Target, the Ig-like V-type domain of Xenopus tropicalis Nectin-4: GVVHTEKSMTAVLGTDVTMPCYYQAEAGEKVAQVVWLKKGANGQNMEIALLNTEYGANIFGAYEGRIKEKAPLDPADGGIVLRNAVQPDEGTYLCRVNTFPAGNFDAELELK

Starting design, an 85-residue minibinder: PEGETEEERERRIMLERGRRALEQQREQWRDLLADPDDELAIELRETLDEIQRHLDEGDLEGAEALVDKVPRLIIEMMKEKRANQ

Structure prediction before any mutation:
Amino acid sequence: GVVHTEKSMTAVLGTDVTMPCYYQAEAGEKVAQVVWLKKGANGQNMEIALLNTEYGANIFGAYEGRIKEKAPLDPADGGIVLRNAVQPDEGTYLCRVNTFPAGNFDAELELK
Amino acid sequence: PEGETEEERERRIMLERGRRALEQQREQWRDLLADPDDELAIELRETLDEIQRHLDEGDLEGAEALVDKVPRLIIEMMKEKRANQ
Repeated sequence: GVVHTEKSMTAVLGTDVTMPCYYQAEAGEKVAQVVWLKKGANGQNMEIALLNTEYGANIFGAYEGRIKEKAPLDPADGGIVLRNAVQPDEGTYLCRVNTFPAGNFDAELELK
Repeated sequence: PEGETEEERERRIMLERGRRALEQQREQWRDLLADPDDELAIELRETLDEIQRHLDEGDLEGAEALVDKVPRLIIEMMKEKRANQ
């Protein structure tokens, strides 16, 4: 299938930023998990959120307490809200949908 | 290819995709998988190996039945990593 998000967004410091991630599945695809990642300066990706309909939302690192997921979680909608944007939040984010057997499907979002 | 039904062809393609998907999981979680002594890492490696065996045997349904264990293990391992920082 295909992952849909916003190609680029501008954040206002101290505001909440809605970061969409919608997965358009094909018949027979099973979504295992949605993973949000942030690209580091060297291109290395760092997991910030794991969204799973069975196991819930798990948020990591500097993003703990700052991410609001959809309630209830929907395997097709991995959108999140990043609360109280600060300048270090700028950068490239990846919404990755882990599916089986089709594999991973990604969409990139640039937060400025 | 002659002698292959459409159902057989579709199954072969899905098994091939499943093997690639499993390889993607090993790469995505490479750092978690590397710990030789972490019990969760051992279980994750064993789970991925079992999924691989089903795919190698042409058993797509058996592989799919195990896929849900992978996110659970990843979540537990990430929580463990956070607690040690």

The site spanned a face of target strands and their adjoining loops. Binder helix 1 lay against target Asn98, Pro101 and Asn104, while helix 3 ran across the target's aromatic residues Phe100, Tyr55 and Phe60. All structures and binding outcomes here are computed predictions, not measurements. Each variant was built on and compared with the reference, the best design up to that point.

Gln25→Asn + Gln28→Asp shortened two helix 1 side chains. Gln28 had hydrogen-bonded to target Asn98 and Asn104, which Gln25 only grazed. The variant ranked far lower. It could not be placed reliably on the target, possibly because the shorter side chains no longer bridged those asparagines.

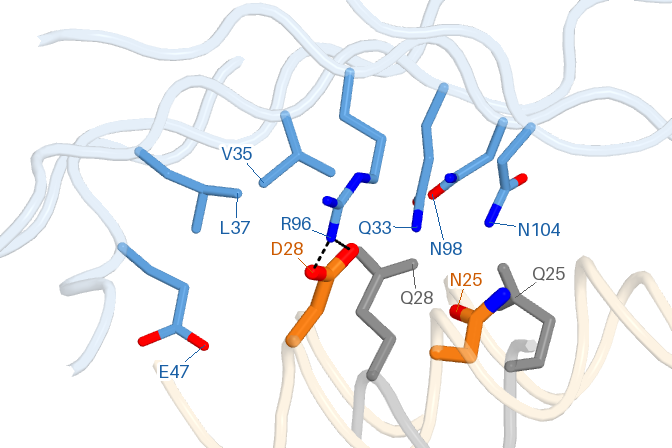
Gln28→Asp and Gln25→Asn near target Arg96, Asn98 and Asn104, with old side chains in gray, new ones in orange and target residues in blue. Throughout, dashed lines are the polar contacts of just the one model drawn; the text counts only contacts that most of the models share.

Ala21→Glu + Gln28→Ser replaced the same hydrogen-bonding glutamine and an alanine lying close to the target's Pro101 loop. This pair came out far behind in the prediction, with no dependable binding geometry. Serine's short reach or crowding by glutamate could have been responsible.

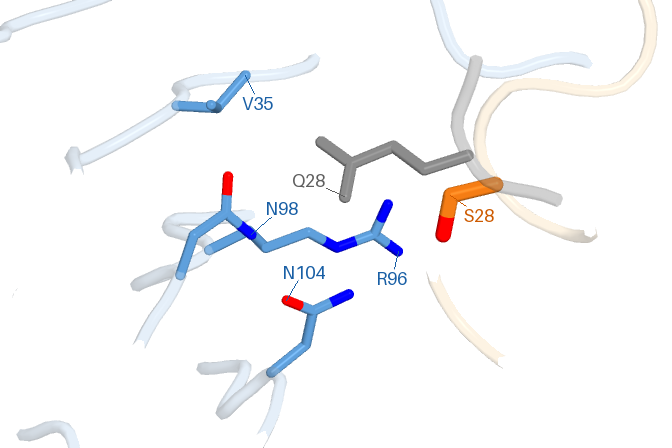
Gln28→Ser with target Val35, Arg96, Asn98 and Asn104.

In Gln24→Arg + Asp68→Glu, the original glutamine had hydrogen-bonded to the backbone of target Asn104, and the aspartate had made a salt bridge with target Lys30 and a backbone hydrogen bond to target Tyr55. The modelled interface deteriorated. Glu68 kept the salt bridge, but both hydrogen bonds disappeared, as did those to target Pro101 and Asn98, which probably explains the decline.

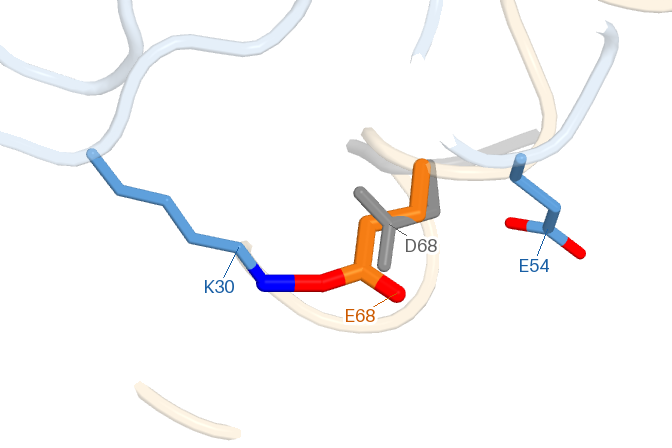
Asp68→Glu with target Lys30 and Glu54.

Gln24→Asn + Ile75→Tyr altered the contact with target Asn104 and an isoleucine resting on target Tyr55 and Asn58. The variant was expected to be a much weaker binder. No reliable complex emerged to separate lost reach at position 24 from added bulk at 75.

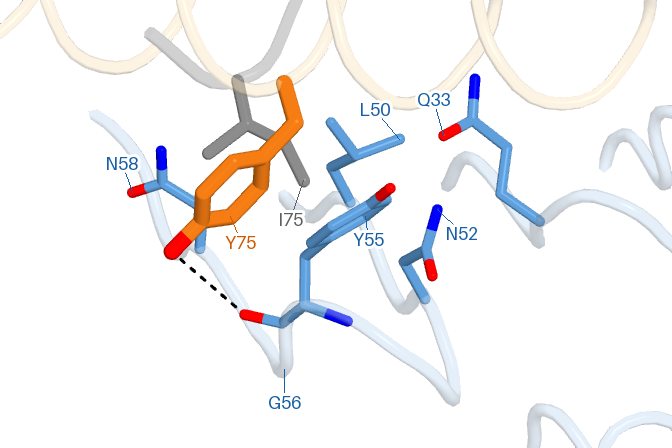
Ile75→Tyr among target Leu50, Tyr55 and Asn58.

Gln24→Met + Ile74→Lys removed the amide bonded to the backbone of target Asn104 and charged a position that skimmed target Leu50. It ranked far lower, and its placement was uncertain. Methionine could not supply the same hydrogen bond, and lysine may have suited its nonpolar neighbour poorly.

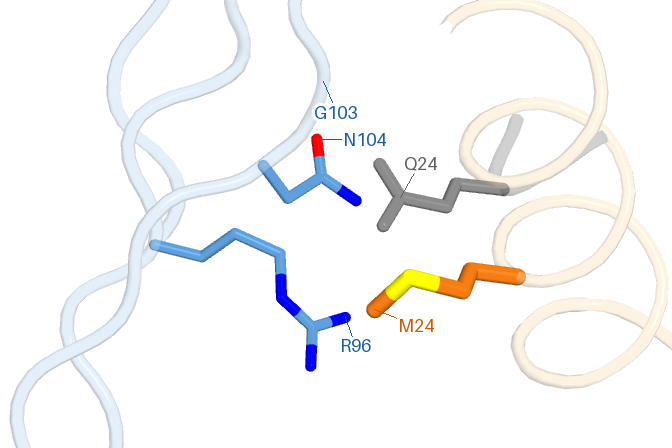
Gln24→Met beside target Arg96, Gly103 and Asn104.

Arg17→Gln + Met77→Leu changed an arginine in marginal contact with target Pro101 and a methionine with no lasting target contact. The modelled interface improved, and the variant became the reference. Gln17 now lay against target Ala102, while Leu77 remained uninvolved. A smaller, neutral side chain may fit this loop better, although neither substitution was tested alone.

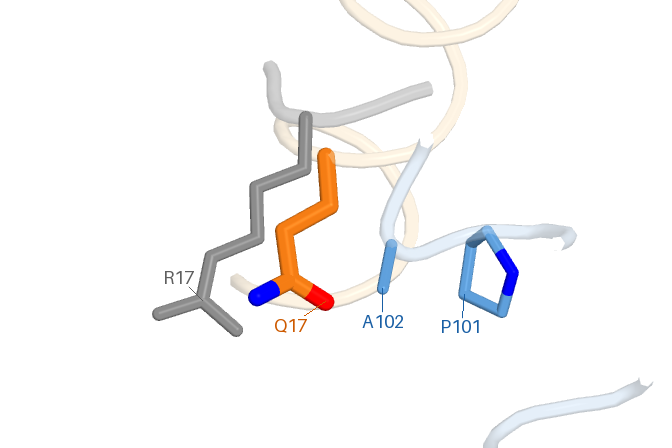
Arg17→Gln beside target Pro101 and Ala102.

Gln17→Phe + Gly18→Met enlarged the new neighbour of target Ala102 and the glycine whose backbone hydrogen-bonded to that of target Pro101. The pair was predicted to destabilize the complex severely. No trustworthy arrangement was found; added bulk may have kept the two backbones apart.

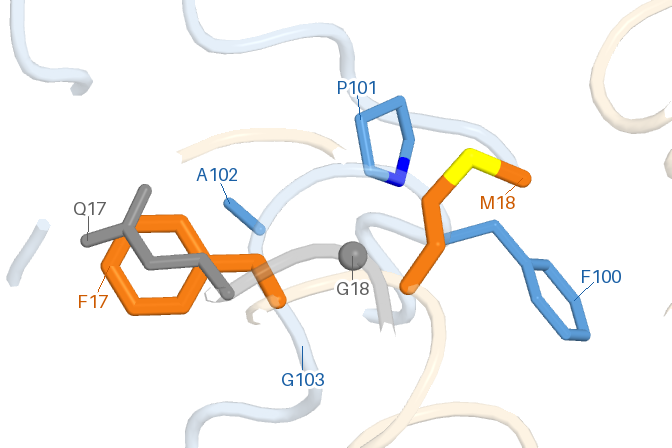
Gln17→Phe and Gly18→Met with target Phe100, Pro101 and Ala102.

Ala63→Tyr + Asp68→Tyr replaced an alanine touching target Phe100 and the aspartate paired with target Lys30. The variant came out far behind in the prediction. Tyr63 reached target Phe100 and Pro101, Tyr68 leaned on target Lys30, and binder Glu64 took over the salt bridge. However, binder Leu60 and Pro71 left target Phe100 and Tyr55, respectively, suggesting that the rings displaced existing packing.

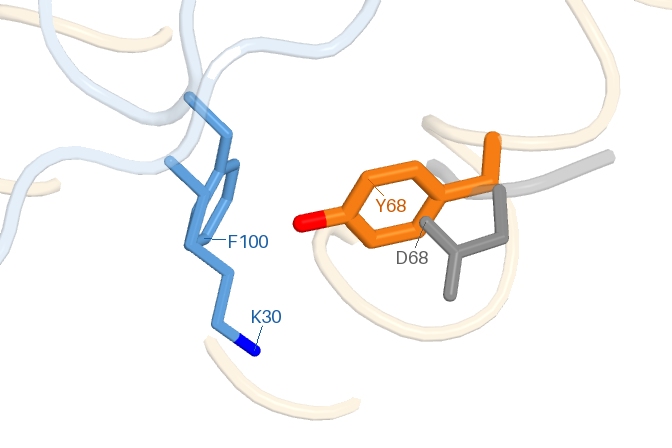
Asp68→Tyr with target Lys30 and Phe100.

Gln24→Asp + Met78→Lys changed a partner of target Asn104 and a methionine nestled against target Leu50 and Phe60. The modelled interface deteriorated sharply. Lys78 gained a salt bridge with target Glu47 but lost target Leu50, and Asp24 made no hydrogen bond to the target. The new charge pair apparently could not offset these losses.

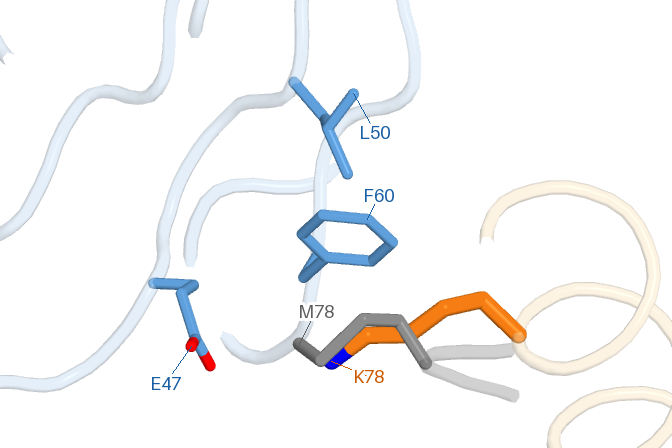
Met78→Lys among target Glu47, Leu50 and Phe60.

Gln24→Glu + Arg82→Asp acidified the same partner of target Asn104 and an arginine that, in this reference, touched target Phe60 and bonded to the backbone of target Glu47. The variant ranked higher and was carried forward as the reference. Glu24 kept the backbone hydrogen bond, plausibly because it matches glutamine in length. Asp82 stayed against target Phe60 and bonded to the backbone of target Gly61, despite the nearby negative charge of target Glu64. Either substitution could have supplied the gain.

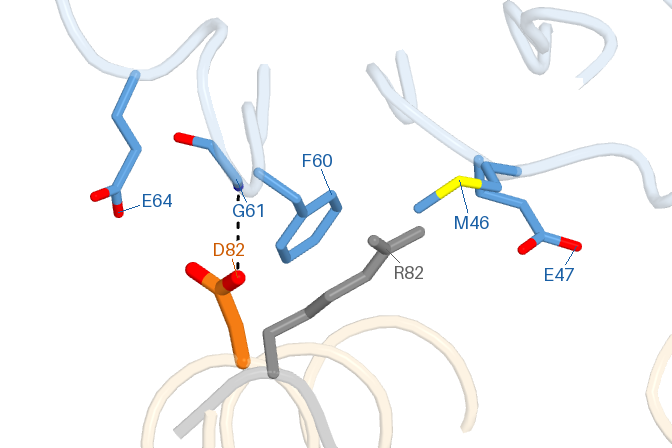
Arg82→Asp with target Glu47, Phe60, Gly61 and Glu64.

Gln25→Asn + Gln28→Asp was then applied to this reference, where Gln28 still bonded to target Asn98 and Asn104 and Gln25 brushed them. The result was expected to be a weaker binder. Asp28 kept the bond to target Asn104 and formed a salt bridge with target Arg96, while Asn25 made no lasting contact. Losing target Asn98 may have outweighed the added attraction.

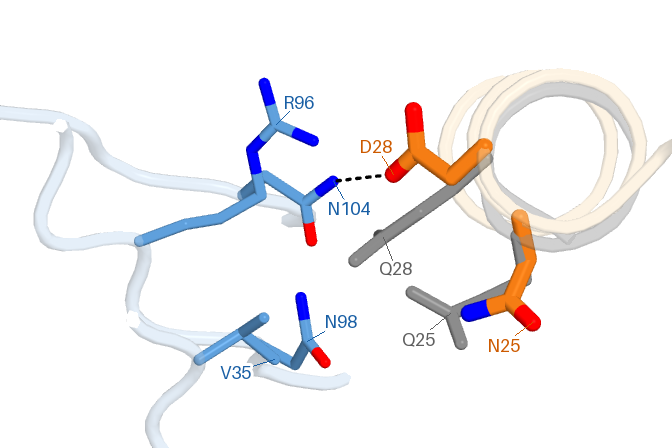
Gln28→Asp and Gln25→Asn with target Arg96, Asn98 and Asn104.

Gln28→Asn + Leu60→Asn shortened that bridging glutamine and replaced a leucine lying on target Phe100. The variant ranked lower. Asn28 bonded to target Arg96 instead of the two asparagines, although binder Gln25 picked up target Asn98. Neither Asn60 nor binder Ala63 held target Phe100, so lost hydrophobic packing probably contributed.

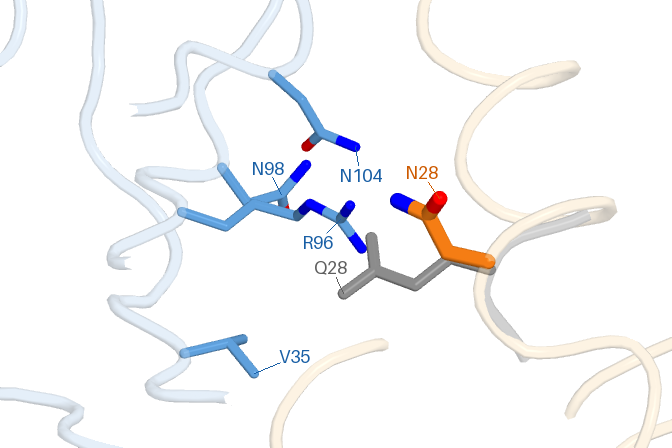
Gln28→Asn near target Arg96, Asn98 and Asn104.

Ile74→Asp + Ile75→Trp changed adjacent isoleucines, the first grazing target Gln33 and Leu50, the second seated on target Leu50, Tyr55 and Asn58. The pair was predicted to destabilize the complex greatly, and no reliable placement resulted. Burying a charge or accommodating a large ring may have been too costly.

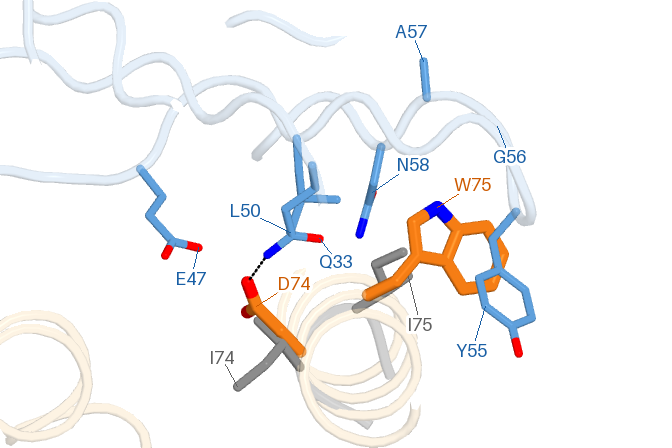
Ile75→Trp and Ile74→Asp among target Gln33, Leu50, Tyr55 and Asn58.

Gln17→Trp + Met78→Ser replaced a glutamine touching target Pro101 and the methionine covering target Leu50 and Phe60. The variant fell far behind in the prediction. Trp17 kept the proline contact, while Ser78 bonded to target Asn58 and still met target Phe60, but not target Leu50. Binder Leu60 and Ala63 also left target Phe100, pointing to poorer packing at both ends of helix 3.

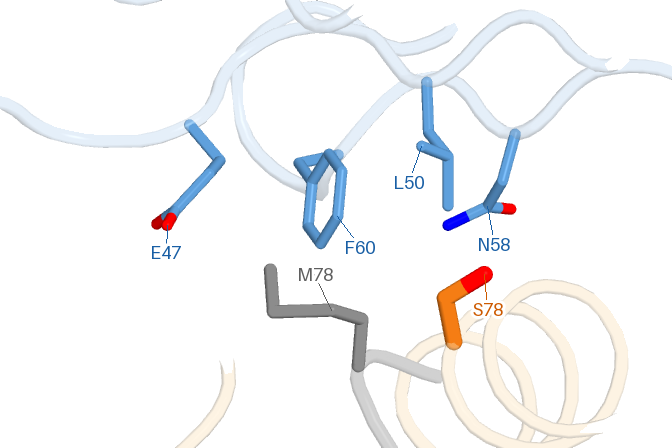
Met78→Ser with target Leu50, Asn58 and Phe60.

Glu2→Pro + Pro71→Val altered a loop residue without steady target contact and a helix 3 proline touching target Tyr55. The pair was predicted to stabilize the complex, and this variant became the reference. Val71 contacted target Ala32, Gln33, Asn52 and Tyr55, while target Leu50 gained binder Trp29 and lost binder Ile75. Valine probably filled the site better and may have regularized the helix, though an indirect effect of Pro2 cannot be excluded.

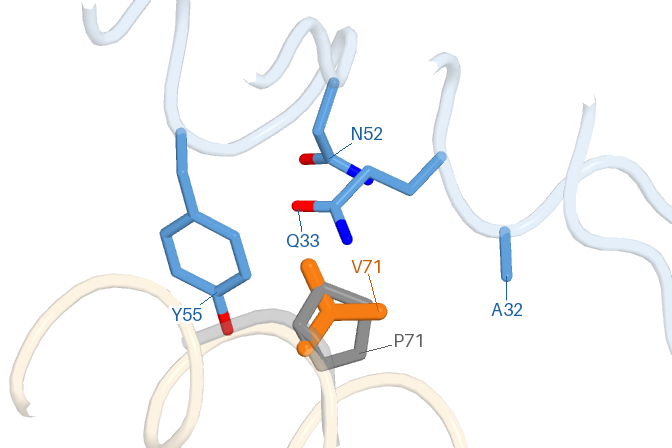
Pro71→Val among target Ala32, Gln33, Asn52 and Tyr55.

Gly18→Glu + Asp68→Tyr replaced the glycine bonded to target Pro101 and an aspartate by now only loosely touching target Lys30 and Tyr55. A much weaker binder was expected, with no well-defined complex. Glutamate may have obstructed the close approach to the loop, but the tyrosine could also have contributed.

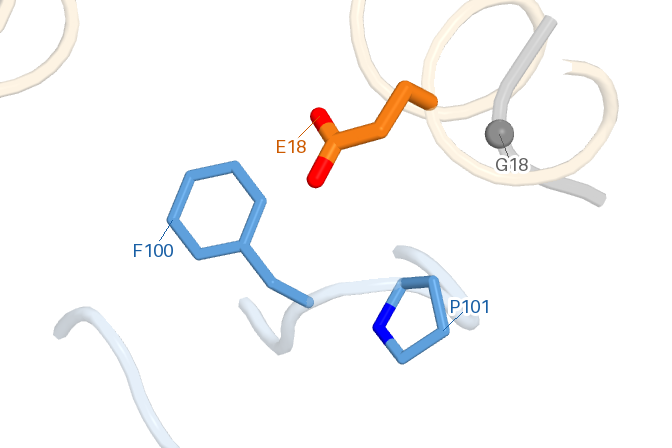
Gly18→Glu beside target Phe100 and Pro101.

Gly18→Thr + Gln28→His changed the same glycine and the glutamine bridging target Asn98 and Asn104. The modelled interface deteriorated. Thr18 touched target Phe100 and bonded to the backbone of target Ala102, while His28 bonded to target Glu47 and Arg96. Binder Glu24 lost target Asn104, suggesting that helix 1 had shifted to a less favorable position.

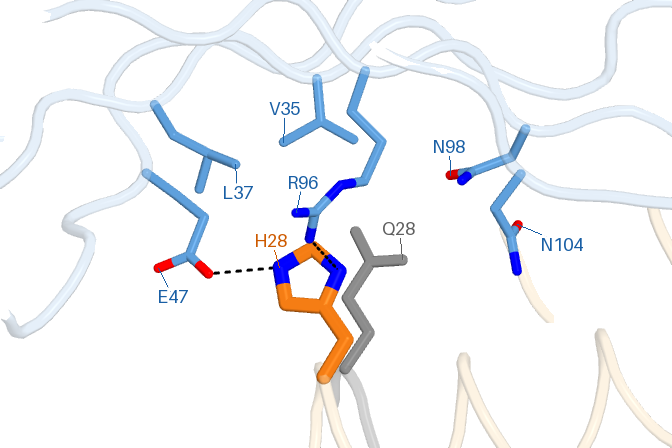
Gln28→His with target Glu47, Arg96, Asn98 and Asn104.

The best design overall carried Glu2→Pro + Arg17→Gln + Gln24→Glu + Pro71→Val + Met77→Leu + Arg82→Asp. It ranked far higher than the starting design, and its interface was predicted with confidence.

Final sequence: PPGETEEERERRIMLEQGRRALEEQREQWRDLLADPDDELAIELRETLDEIQRHLDEGDLEGAEALVDKVVRLIIELMKEKDANQ

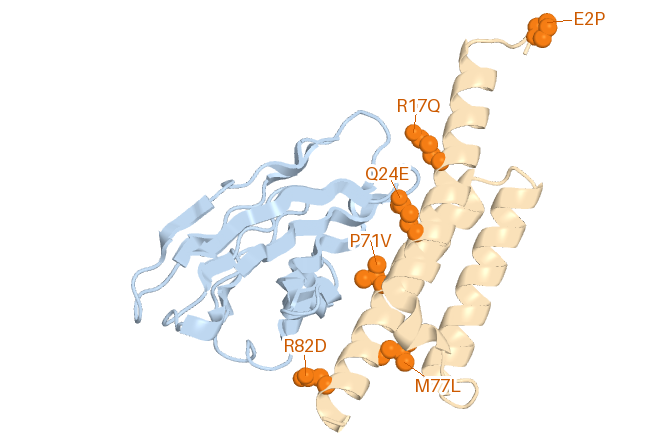
The whole final complex, with the target in pale blue, the binder in pale orange and side chains that differ from the start as orange spheres.

Because substitutions came in pairs, the preferences at single positions are inferences. On binder helix 1, the predictions favor a precise polar fit: Gln17 and Gly18 against the target's Pro101 loop, glutamate or glutamine at 24 to reach the backbone of target Asn104, and Gln28 to bridge target Asn98 and Asn104. Binder Met14 and Trp29 add packing on either side.

On binder helix 3, they favor mostly aliphatic side chains against the target's rings: Leu60, Ala63 and Val67 around target Phe100, Val71 and Ile75 on target Tyr55, and Met78 across target Leu50 and Phe60, with Asp82 bonding to the target backbone at the edge. They argue against enlarging binder Gly18, shortening positions 24 or 28, placing aromatic rings at 17, 63, 68 or 75, and making 60, 74 or 78 polar, even where a new salt bridge or hydrogen bond forms in exchange.